A nanobody against a PilZ domain protein from Sphingomonas

How does a binder cover exposed hydrophobic side chains while also satisfying the charged and polar groups around them? That was the problem posed by this site on a PilZ domain-containing protein from Sphingomonas. Its strands displayed a tryptophan, a methionine and several alanines, close to arginines and other residues that are costly to take out of water without a partner. Every structure described here was computed, and every effect on binding was a prediction rather than a measurement.

The target sequence was: MDGFSGDAKGAPNSSPSDQRAHERNPALLMAMLQLEDDDEGPQQVRIRNLSERGLMAEPGYPVSVGTVAVLDLPGVGAVQGKVAWSAEGRIGIALDDSIDPAAVQAAGDS

The starting nanobody was: QVQLQESGGGLVQAGGSLRLSCVASGRNISNDFMVWFRQAPGKERKFVAAILSGVTDYAESVKGRFTISRDNAKNTVHLQMNSLKPEDTAVYYCHSVDLEDLEQYWGKGTQVTVSS

The two are predicted to dock like this:
């Protein structure tokens, strides 16, 4: 469970409320990712974490630090950043400009 | 001069706990991308956990057992390691990336050894 838990835990009976944390889980947030050295081309990736200034994504292969990344995030559109670290198919991306994570979360929920 | 100094490693029995700390000097790391890596003998460095602005991610092998956290007042990042297993044995490295210019900083590592 992470920071997306502004939830409506209203079900009074047998258990939907016990699962509201699961419904808020950002595991469903997907975005299109393009990397500047793009032998792989644009690809849909899971966004594992998201903040105003960065995000973690999982392209599944190593990417050099400093590589320019463009993501098409639901709710905010195209954003650009640079790979800040890469390990085991995960990358951390430092965004060039701040974004509103709540706008992305709201769009991803719909 | 920027330095990252890890501490809190040591020898522990399987099932035990350790808490690692990484204290930074020479720069404020509160806005850095902070990552813990580990390296077992003869293996590549592997991702353990990352934190940026309070948002965290973990390698699958440690999820539910390890917790990364940040104490900005002390310019420190921690890794709480519970339910340790022999396969967690490695040198653990603290890594910092400045989001403005992508400068990277590494600590010298702290040894964690988990015996069965």
């Amino acid at each position: 469970m992470d920071g997306f838990s502004g939830d409506a835990k209203g079900a009074p009976n047998s258990s939907p409320s016990d699962q509201r944390a699961h419904e808020r889980n950002p595991a469903l947030l997907m975005a299109m990712l393009q990397l500047e050295d793009d032998d792989e081309g644009p690809q849909q990736v899971r966004i594992r974490n998201l903040s105003e200034r960065g995000l973690m994504a999982e392209p599944g292969y190593p990417v050099s630090v400093g590589t320019v990344a463009v993501l098409d995030l639901p709710g905010v559109g195209a954003v650009q950043g640079k790979v800040a670290w890469s390990a085991e198919g995960r990358i951390g991306i430092a965004l060039d400009d701040s974004i509103d994570p709540a706008a992305v979360q709201a769009a991803g929920d719909s | 001069q920027v330095q990252l100094q890890e501490s809190g490693g040591g020898l522990v029995q399987a099932g035990g706990s350790l808490r690692l700390s990484c204290v930074a000097s020479g720069r404020n790391i509160s806005n850095d991308f902070m990552v813990w890596f580990r390296q077992a003998p003869g293996k590549e460095r592997k991702f353990v956990a990352a934190i940026l602005s309070g948002v965290t991610d973990y390698a699958e092998s440690v999820k539910g057992r390890f917790t990364i956290s940040r104490d900005n007042a002390k310019n420190t990042v921690h890794l709480q390691m519970n339910s340790l297993k022999p396969e967690d044995t490695a040198v653990y490295y603290c890594h910092s990336v400045d989001l403005e210019d992508l400068e990277q900083y590494w600590g010298k590592g702290t040894q964690v050894t988990v015996s069965s």

Residues were numbered sequentially along each chain, without an antibody numbering scheme. Each trial mutated the current lead, initially the starting nanobody, and was compared with it.

The first trial was Leu52Arg, in the binder's CDR2, where the leucine lay against target Gly54. The predicted outcome was a large loss of affinity. The variant had no reliable placement on the target, so its contacts were unknown. A glycine lets a neighbour approach the backbone closely, and a long, charged arginine probably suited that spot poorly, especially near target Arg53.

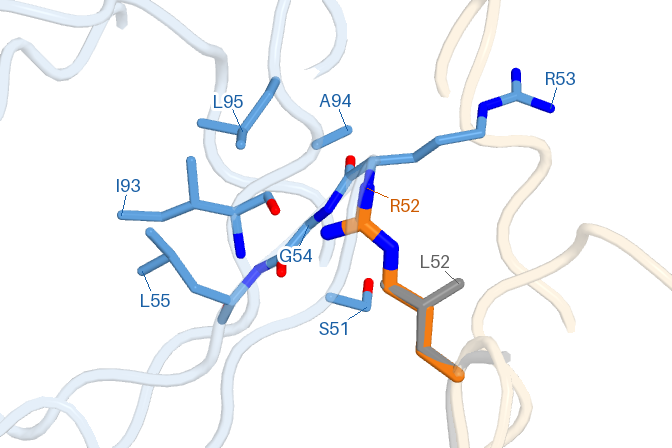
Leu52Arg laid onto the earlier pose, with the old side chain in gray, the new one in orange, and target residues including Arg53 and Gly54 in blue. In every panel, a dashed line is a polar contact in that particular model; the discussion ignores those that don't recur across predictions.

Next came Tyr58Met, at a CDR2 residue that made a backbone hydrogen bond to target Arg90. Carrying this mutation, the binder formed a predicted interaction that roughly matched that of the current lead, which stayed in place. The methionine only grazed Arg90, while binder Asp57 gained a contact with target Asn49. The tyrosine ring appeared dispensable.

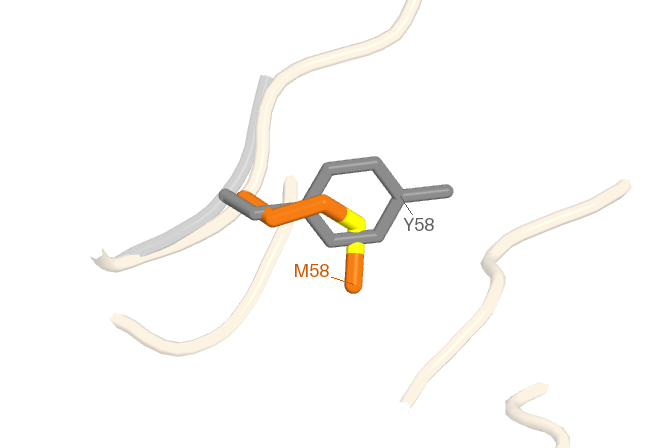
Tyr58Met, with the old binder laid onto the new pose and no target residue near enough to draw.

Val35Ser changed a valine in CDR1 that rested on target Trp85. The prediction flagged a large loss of affinity, and no trustworthy pose emerged. Serine is smaller and more polar than valine, so it plausibly left the tryptophan poorly covered and put a hydroxyl in greasy surroundings.

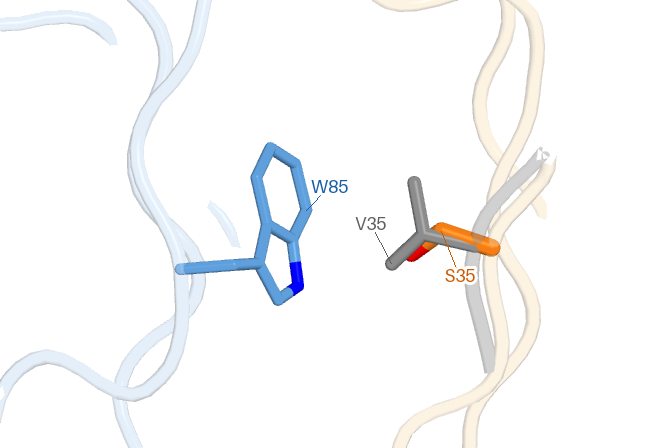
Val35Ser laid onto the earlier pose, beside target Trp85.

Val35Phe replaced the same valine, the neighbour of target Trp85, with an aromatic residue. Computed binding was down against the current lead, though less severely than with serine. Again the binding geometry was uncertain. Hydrophobicity alone was apparently insufficient, and the ring may have been too large for the space.

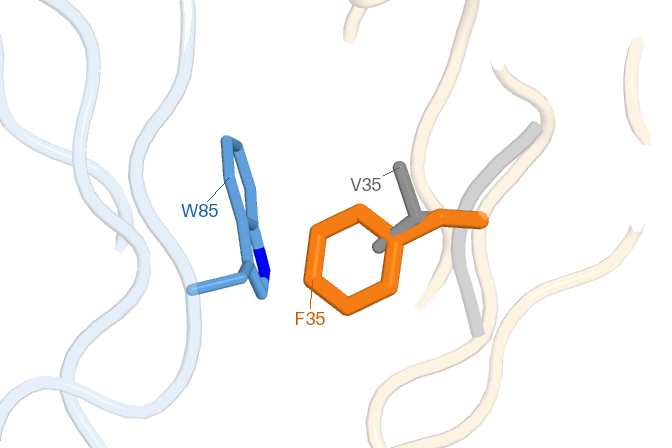
Val35Phe laid onto the earlier pose, beside target Trp85.

The next trial combined Tyr58Phe with Leu102Ile. The tyrosine had its backbone bond to target Arg90, and the leucine, in CDR3, touched target Lys82 and Ala84. Relative to the current lead, predicted binding persisted essentially unchanged, and the pair was not kept. Phe58 retained the backbone bond, as expected for a contact that needs no tyrosine hydroxyl. Ile102 kept Lys82 but lost Ala84, and binder Phe33 lost its contact with target Met56, all at little apparent net cost.

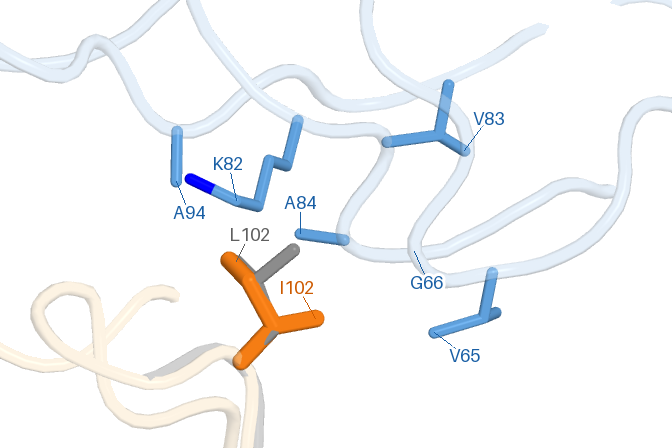
Leu102Ile near target Lys82, Val83 and Ala84, with the old binder laid onto the new pose.

Tyr58Gln put a polar side chain at the position bonded through backbone to target Arg90. With this mutation, recognition of the target was expected to continue much as before, and the lead was retained. Glutamine made only a glancing contact with Arg90. Since methionine had behaved similarly, neither the ring nor that bond seemed essential.

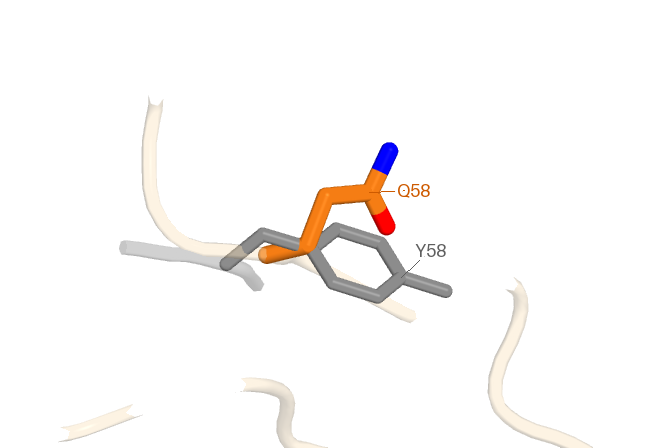
Tyr58Gln, with no target residue close enough to show.

Leu102Arg introduced a positive charge where the binder's leucine met target Lys82 and Ala84. The predicted result was a steep fall in affinity, with no dependable model of the complex. Repulsion from Lys82 was a likely cause, along with the loss of a compact hydrophobic contact.

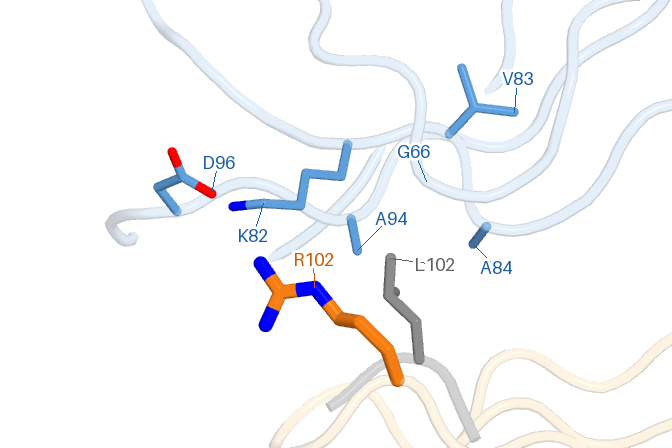
Leu102Arg laid onto the earlier pose, near target Lys82, Ala84 and Asp96.

Val35His placed a polar ring where the binder's valine touched target Trp85. With histidine there, the modelled interaction was weaker than that of the current lead, and the binder could not be positioned with confidence. Serine, phenylalanine and histidine had all fallen short, suggesting that this position needed both modest size and nonpolar character.

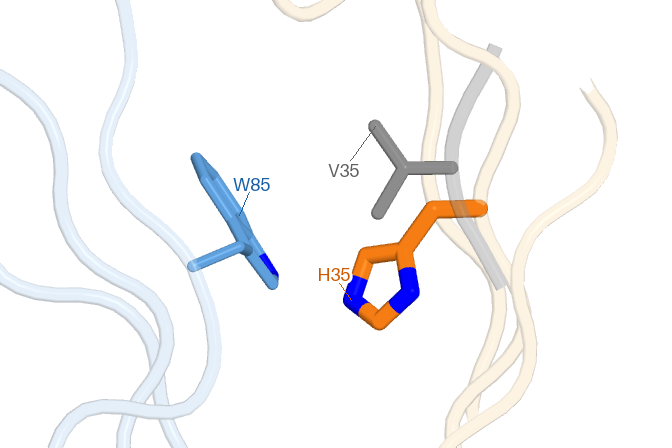
Val35His beside target Trp85.

Gln104Glu turned an amide into an acid at a CDR3 position lying against target Val65. The calculation marked it as making little difference to affinity, and it was not adopted. The pose shifted, and the glutamate scarcely reached Val65, so the original contact probably contributed little.

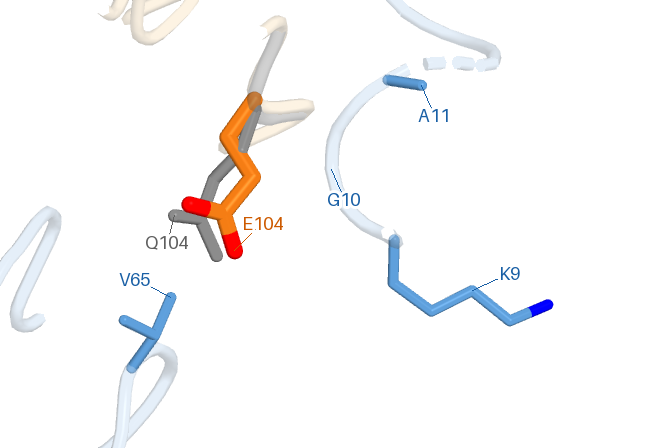
Gln104Glu near target Lys9 and Val65, with the old binder laid onto the new pose.

Asn28Thr altered a CDR1 residue that had no persistent contact with the target. Predicted binding was flat against the current lead, and the asparagine stayed. Threonine found no lasting partner either, consistent with a position outside the interface.

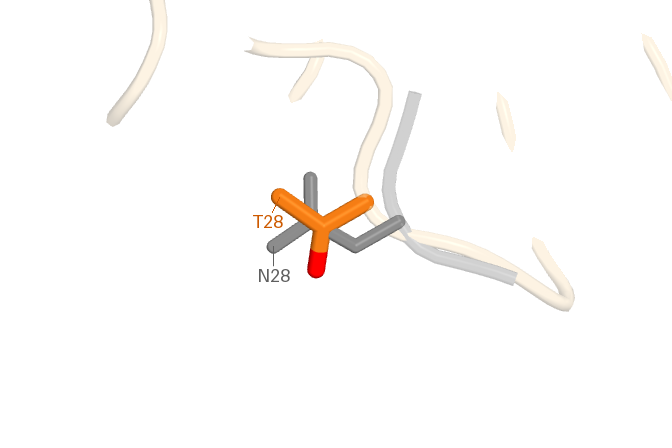
Asn28Thr, with no target residue within drawing range.

Val97Ile and Leu99Gly were made together in CDR3, where the valine sat on target Ala84 and the leucine on target Ala94. Relative to the current lead, computed binding deteriorated sharply, and no credible pose remained. Glycine would have removed a hydrophobic contact and loosened the loop, while isoleucine might have crowded Ala84. The trial could not separate these effects.

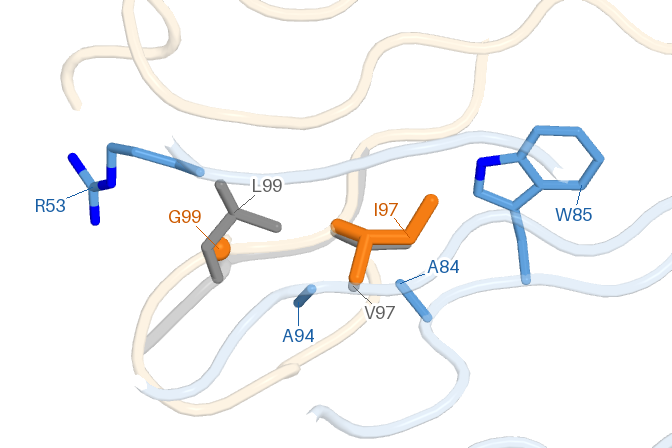
Val97Ile and Leu99Gly laid onto the earlier pose, with target Arg53, Ala84, Trp85 and Ala94.

Ser53Asp was then paired with Leu102Ile. The serine, in CDR2, only brushed target Ser51, while the leucine contacted target Lys82 and Ala84. With both mutations, recognition of the target was predicted to improve, and this variant became the current lead.

Binder Asp53 settled against target Ser51, hydrogen bonding to it and to the backbone of target Arg53. Binder Val55 also gained contact with Ser51, while Ile102 kept only Lys82. The aspartate, a good hydrogen bond acceptor, looked the likelier contributor, since Leu102Ile had earlier been part of a neutral pair. However, neither mutation was made alone.

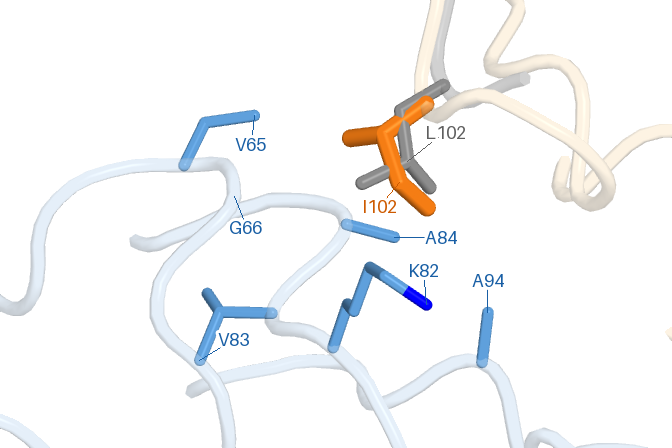
Leu102Ile among target residues including Lys82, Ala84 and Ala94.

Val55Ala shortened the CDR2 side chain that now touched target Asn49 and Ser51. The predicted outcome was a large gain of affinity, and the mutation was carried forward. Alanine lay against target Asn49 and Leu50. Elsewhere, binder Phe47 gained a backbone hydrogen bond to target Glu88 and Ile102 reached target Ala84, although binder Asp53 lost its bond to the backbone of target Arg53. Removing two methyl groups may have let the whole nanobody seat more comfortably on the strands.

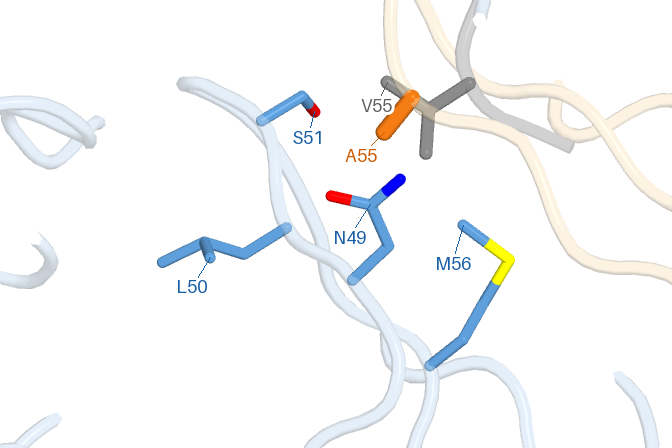
Val55Ala with target Asn49, Leu50, Ser51 and Met56.

Thr56Ser removed a methyl group from the adjacent binder residue, which made a backbone hydrogen bond to target Asn49. The resulting binder formed a modelled interaction about as strong as that of the current lead, so threonine was retained. The pose moved but the bond survived, which suggested that it did not rely on the methyl group.

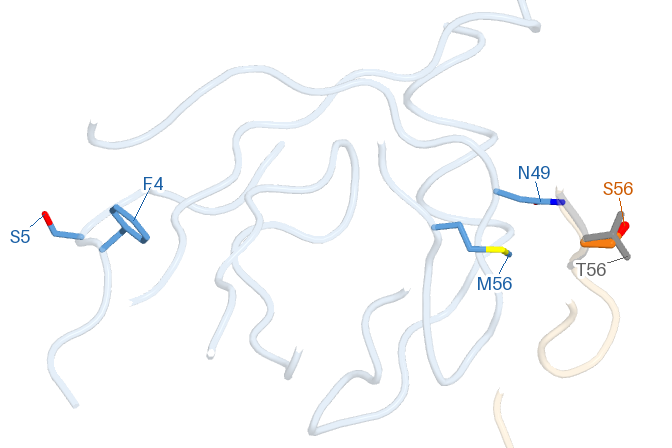
Thr56Ser with target residues including Asn49 and Met56.

Asn31Asp put a negative charge on a CDR1 residue in marginal contact with target Arg53. The prediction indicated no appreciable effect on affinity, and the mutation was left behind. The aspartate made no stable target contact. Merely placing an acid near an arginine had not produced a salt bridge.

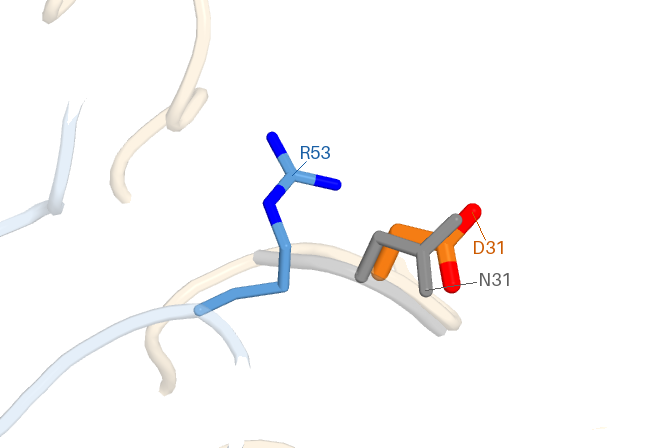
Asn31Asp with target Arg53.

Asp53Asn neutralized the binder residue that pressed against target Ser51 and hydrogen bonded to it. Predicted binding was far down against the current lead. Asparagine hardly met Ser51, and the pose shifted. The backbone bond to target Asn49 passed from binder Thr56 to Ala55, while binder Ala50 lost contact with target Trp85 and Ile102 with target Ala84. Because the two side chains are nearly the same size, the carboxylate itself probably mattered, as a hydrogen bond acceptor and as a negative charge near target Arg53.

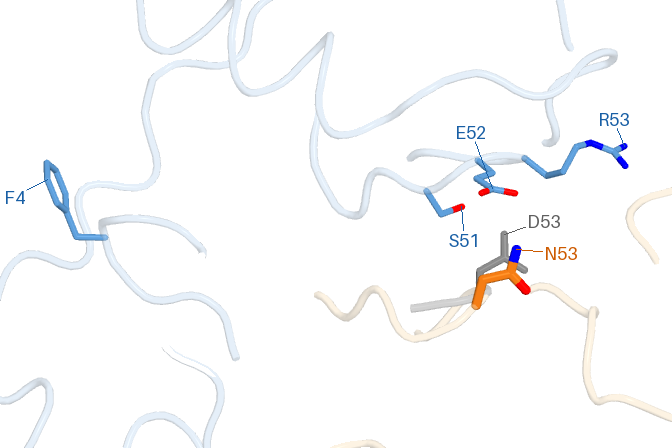
Asp53Asn with target residues including Ser51, Glu52 and Arg53.

Asp57His and Tyr58Val came together in CDR2. The aspartate formed salt bridges with target Arg48 and Arg90 and lay against Arg48 and Met56, while the tyrosine had its backbone bond to Arg90. Compared with the current lead, modelled binding deteriorated greatly, and the new contacts could not be established. Losing the salt bridges was the likelier explanation, given the earlier tolerance at position 58, but valine could also have contributed.

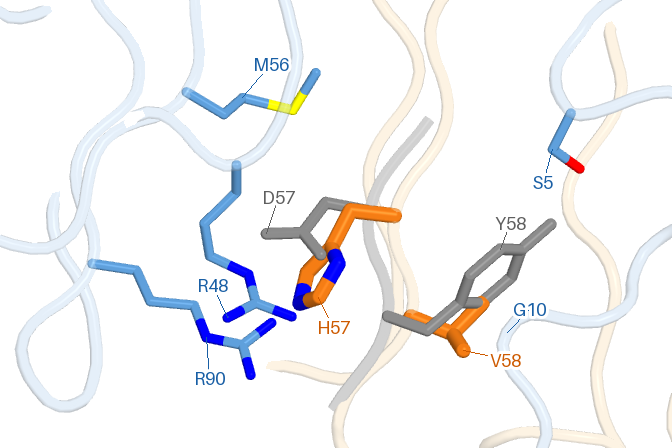
Asp57His and Tyr58Val laid onto the earlier pose, near target Arg48, Met56 and Arg90.

Asp57Pro changed only the aspartate that bridged target Arg48 and Arg90. With proline there, recognition was expected to deteriorate severely, and no convincing pose was found. Both replacements at this position had removed the negative charge between two arginines, a plausible shared cause, though proline might also have distorted the backbone.

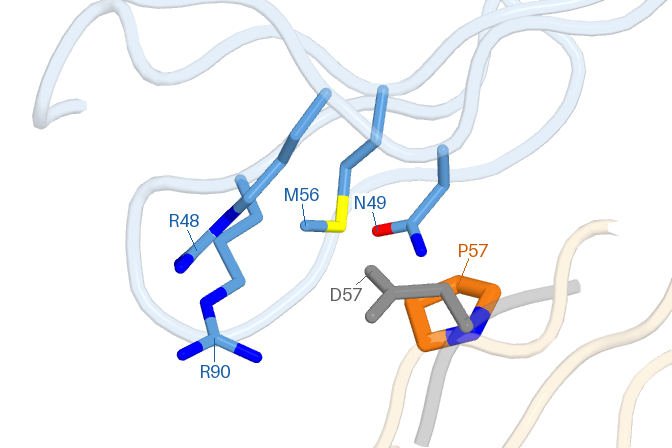
Asp57Pro with target Arg48, Asn49, Met56 and Arg90.

Asp98Gly removed a CDR3 side chain that had no steady partner on the target. The predicted outcome was a gain of affinity, and the variant became the current lead. Glycine made no lasting contact either. Binder Ser30 gained a backbone hydrogen bond to target Arg53, while Ile102 lost target Ala84. Contacts at the mutated position did not explain the gain, though glycine may have let the neighbouring loops adjust.

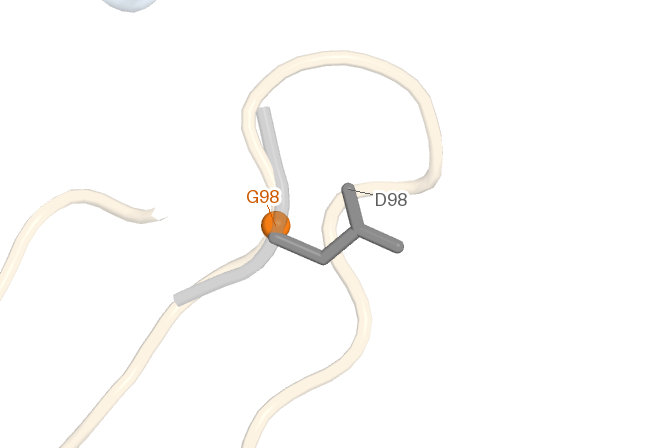
Asp98Gly, with no target residue near enough to appear.

That variant was the best design overall, carrying Ser53Asp, Val55Ala, Asp98Gly and Leu102Ile. Its predicted binding was far better than that of the starting nanobody, and its interface was modelled with confidence.

Its sequence was: QVQLQESGGGLVQAGGSLRLSCVASGRNISNDFMVWFRQAPGKERKFVAAILDGATDYAESVKGRFTISRDNAKNTVHLQMNSLKPEDTAVYYCHSVGLEDIEQYWGKGTQVTVSS

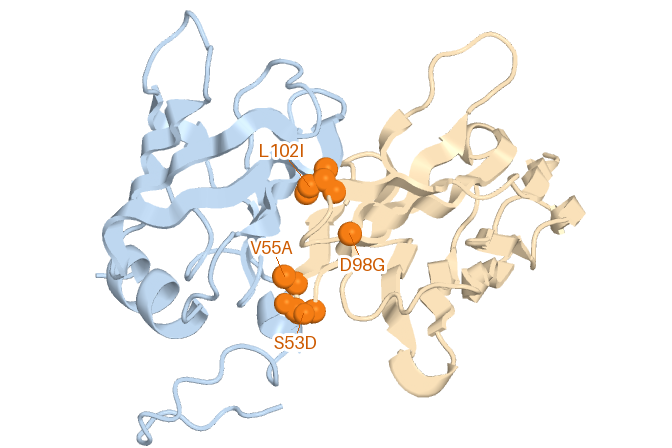
The whole final complex, with the target in pale blue, the binder in pale orange, and side chains that differ from the start as orange spheres.

What, then, did this target want from a binder? The predictions favored a closely fitted hydrophobic centre. Binder Phe33, Val35, Phe47 and Ala50 gathered around target Trp85, with Phe37 on target Ala87, Leu52 on Gly54, Val97 on Ala84 and Leu99 on Ala94. Valine was preferred to every alternative tried at binder position 35, and either leucine or isoleucine served at 102, beside target Lys82. The three phenylalanines were never varied, so their importance was inferred from contacts alone.

Around that centre, the predictions favored acids with well-placed partners: binder Asp57 between target Arg48 and Arg90, and binder Asp53 on target Ser51, with a salt bridge to target Arg53 in the final model. They also favored small residues at binder positions 55 and 98, alanine and glycine respectively, while positions 28, 31, 56, 58 and 104 accepted some change without benefit. The things to avoid, by these predictions, were arginine at 52 or 102, a polar or bulky residue at 35, isoleucine at 97 combined with glycine at 99, and the loss of the carboxylate at either 53 or 57.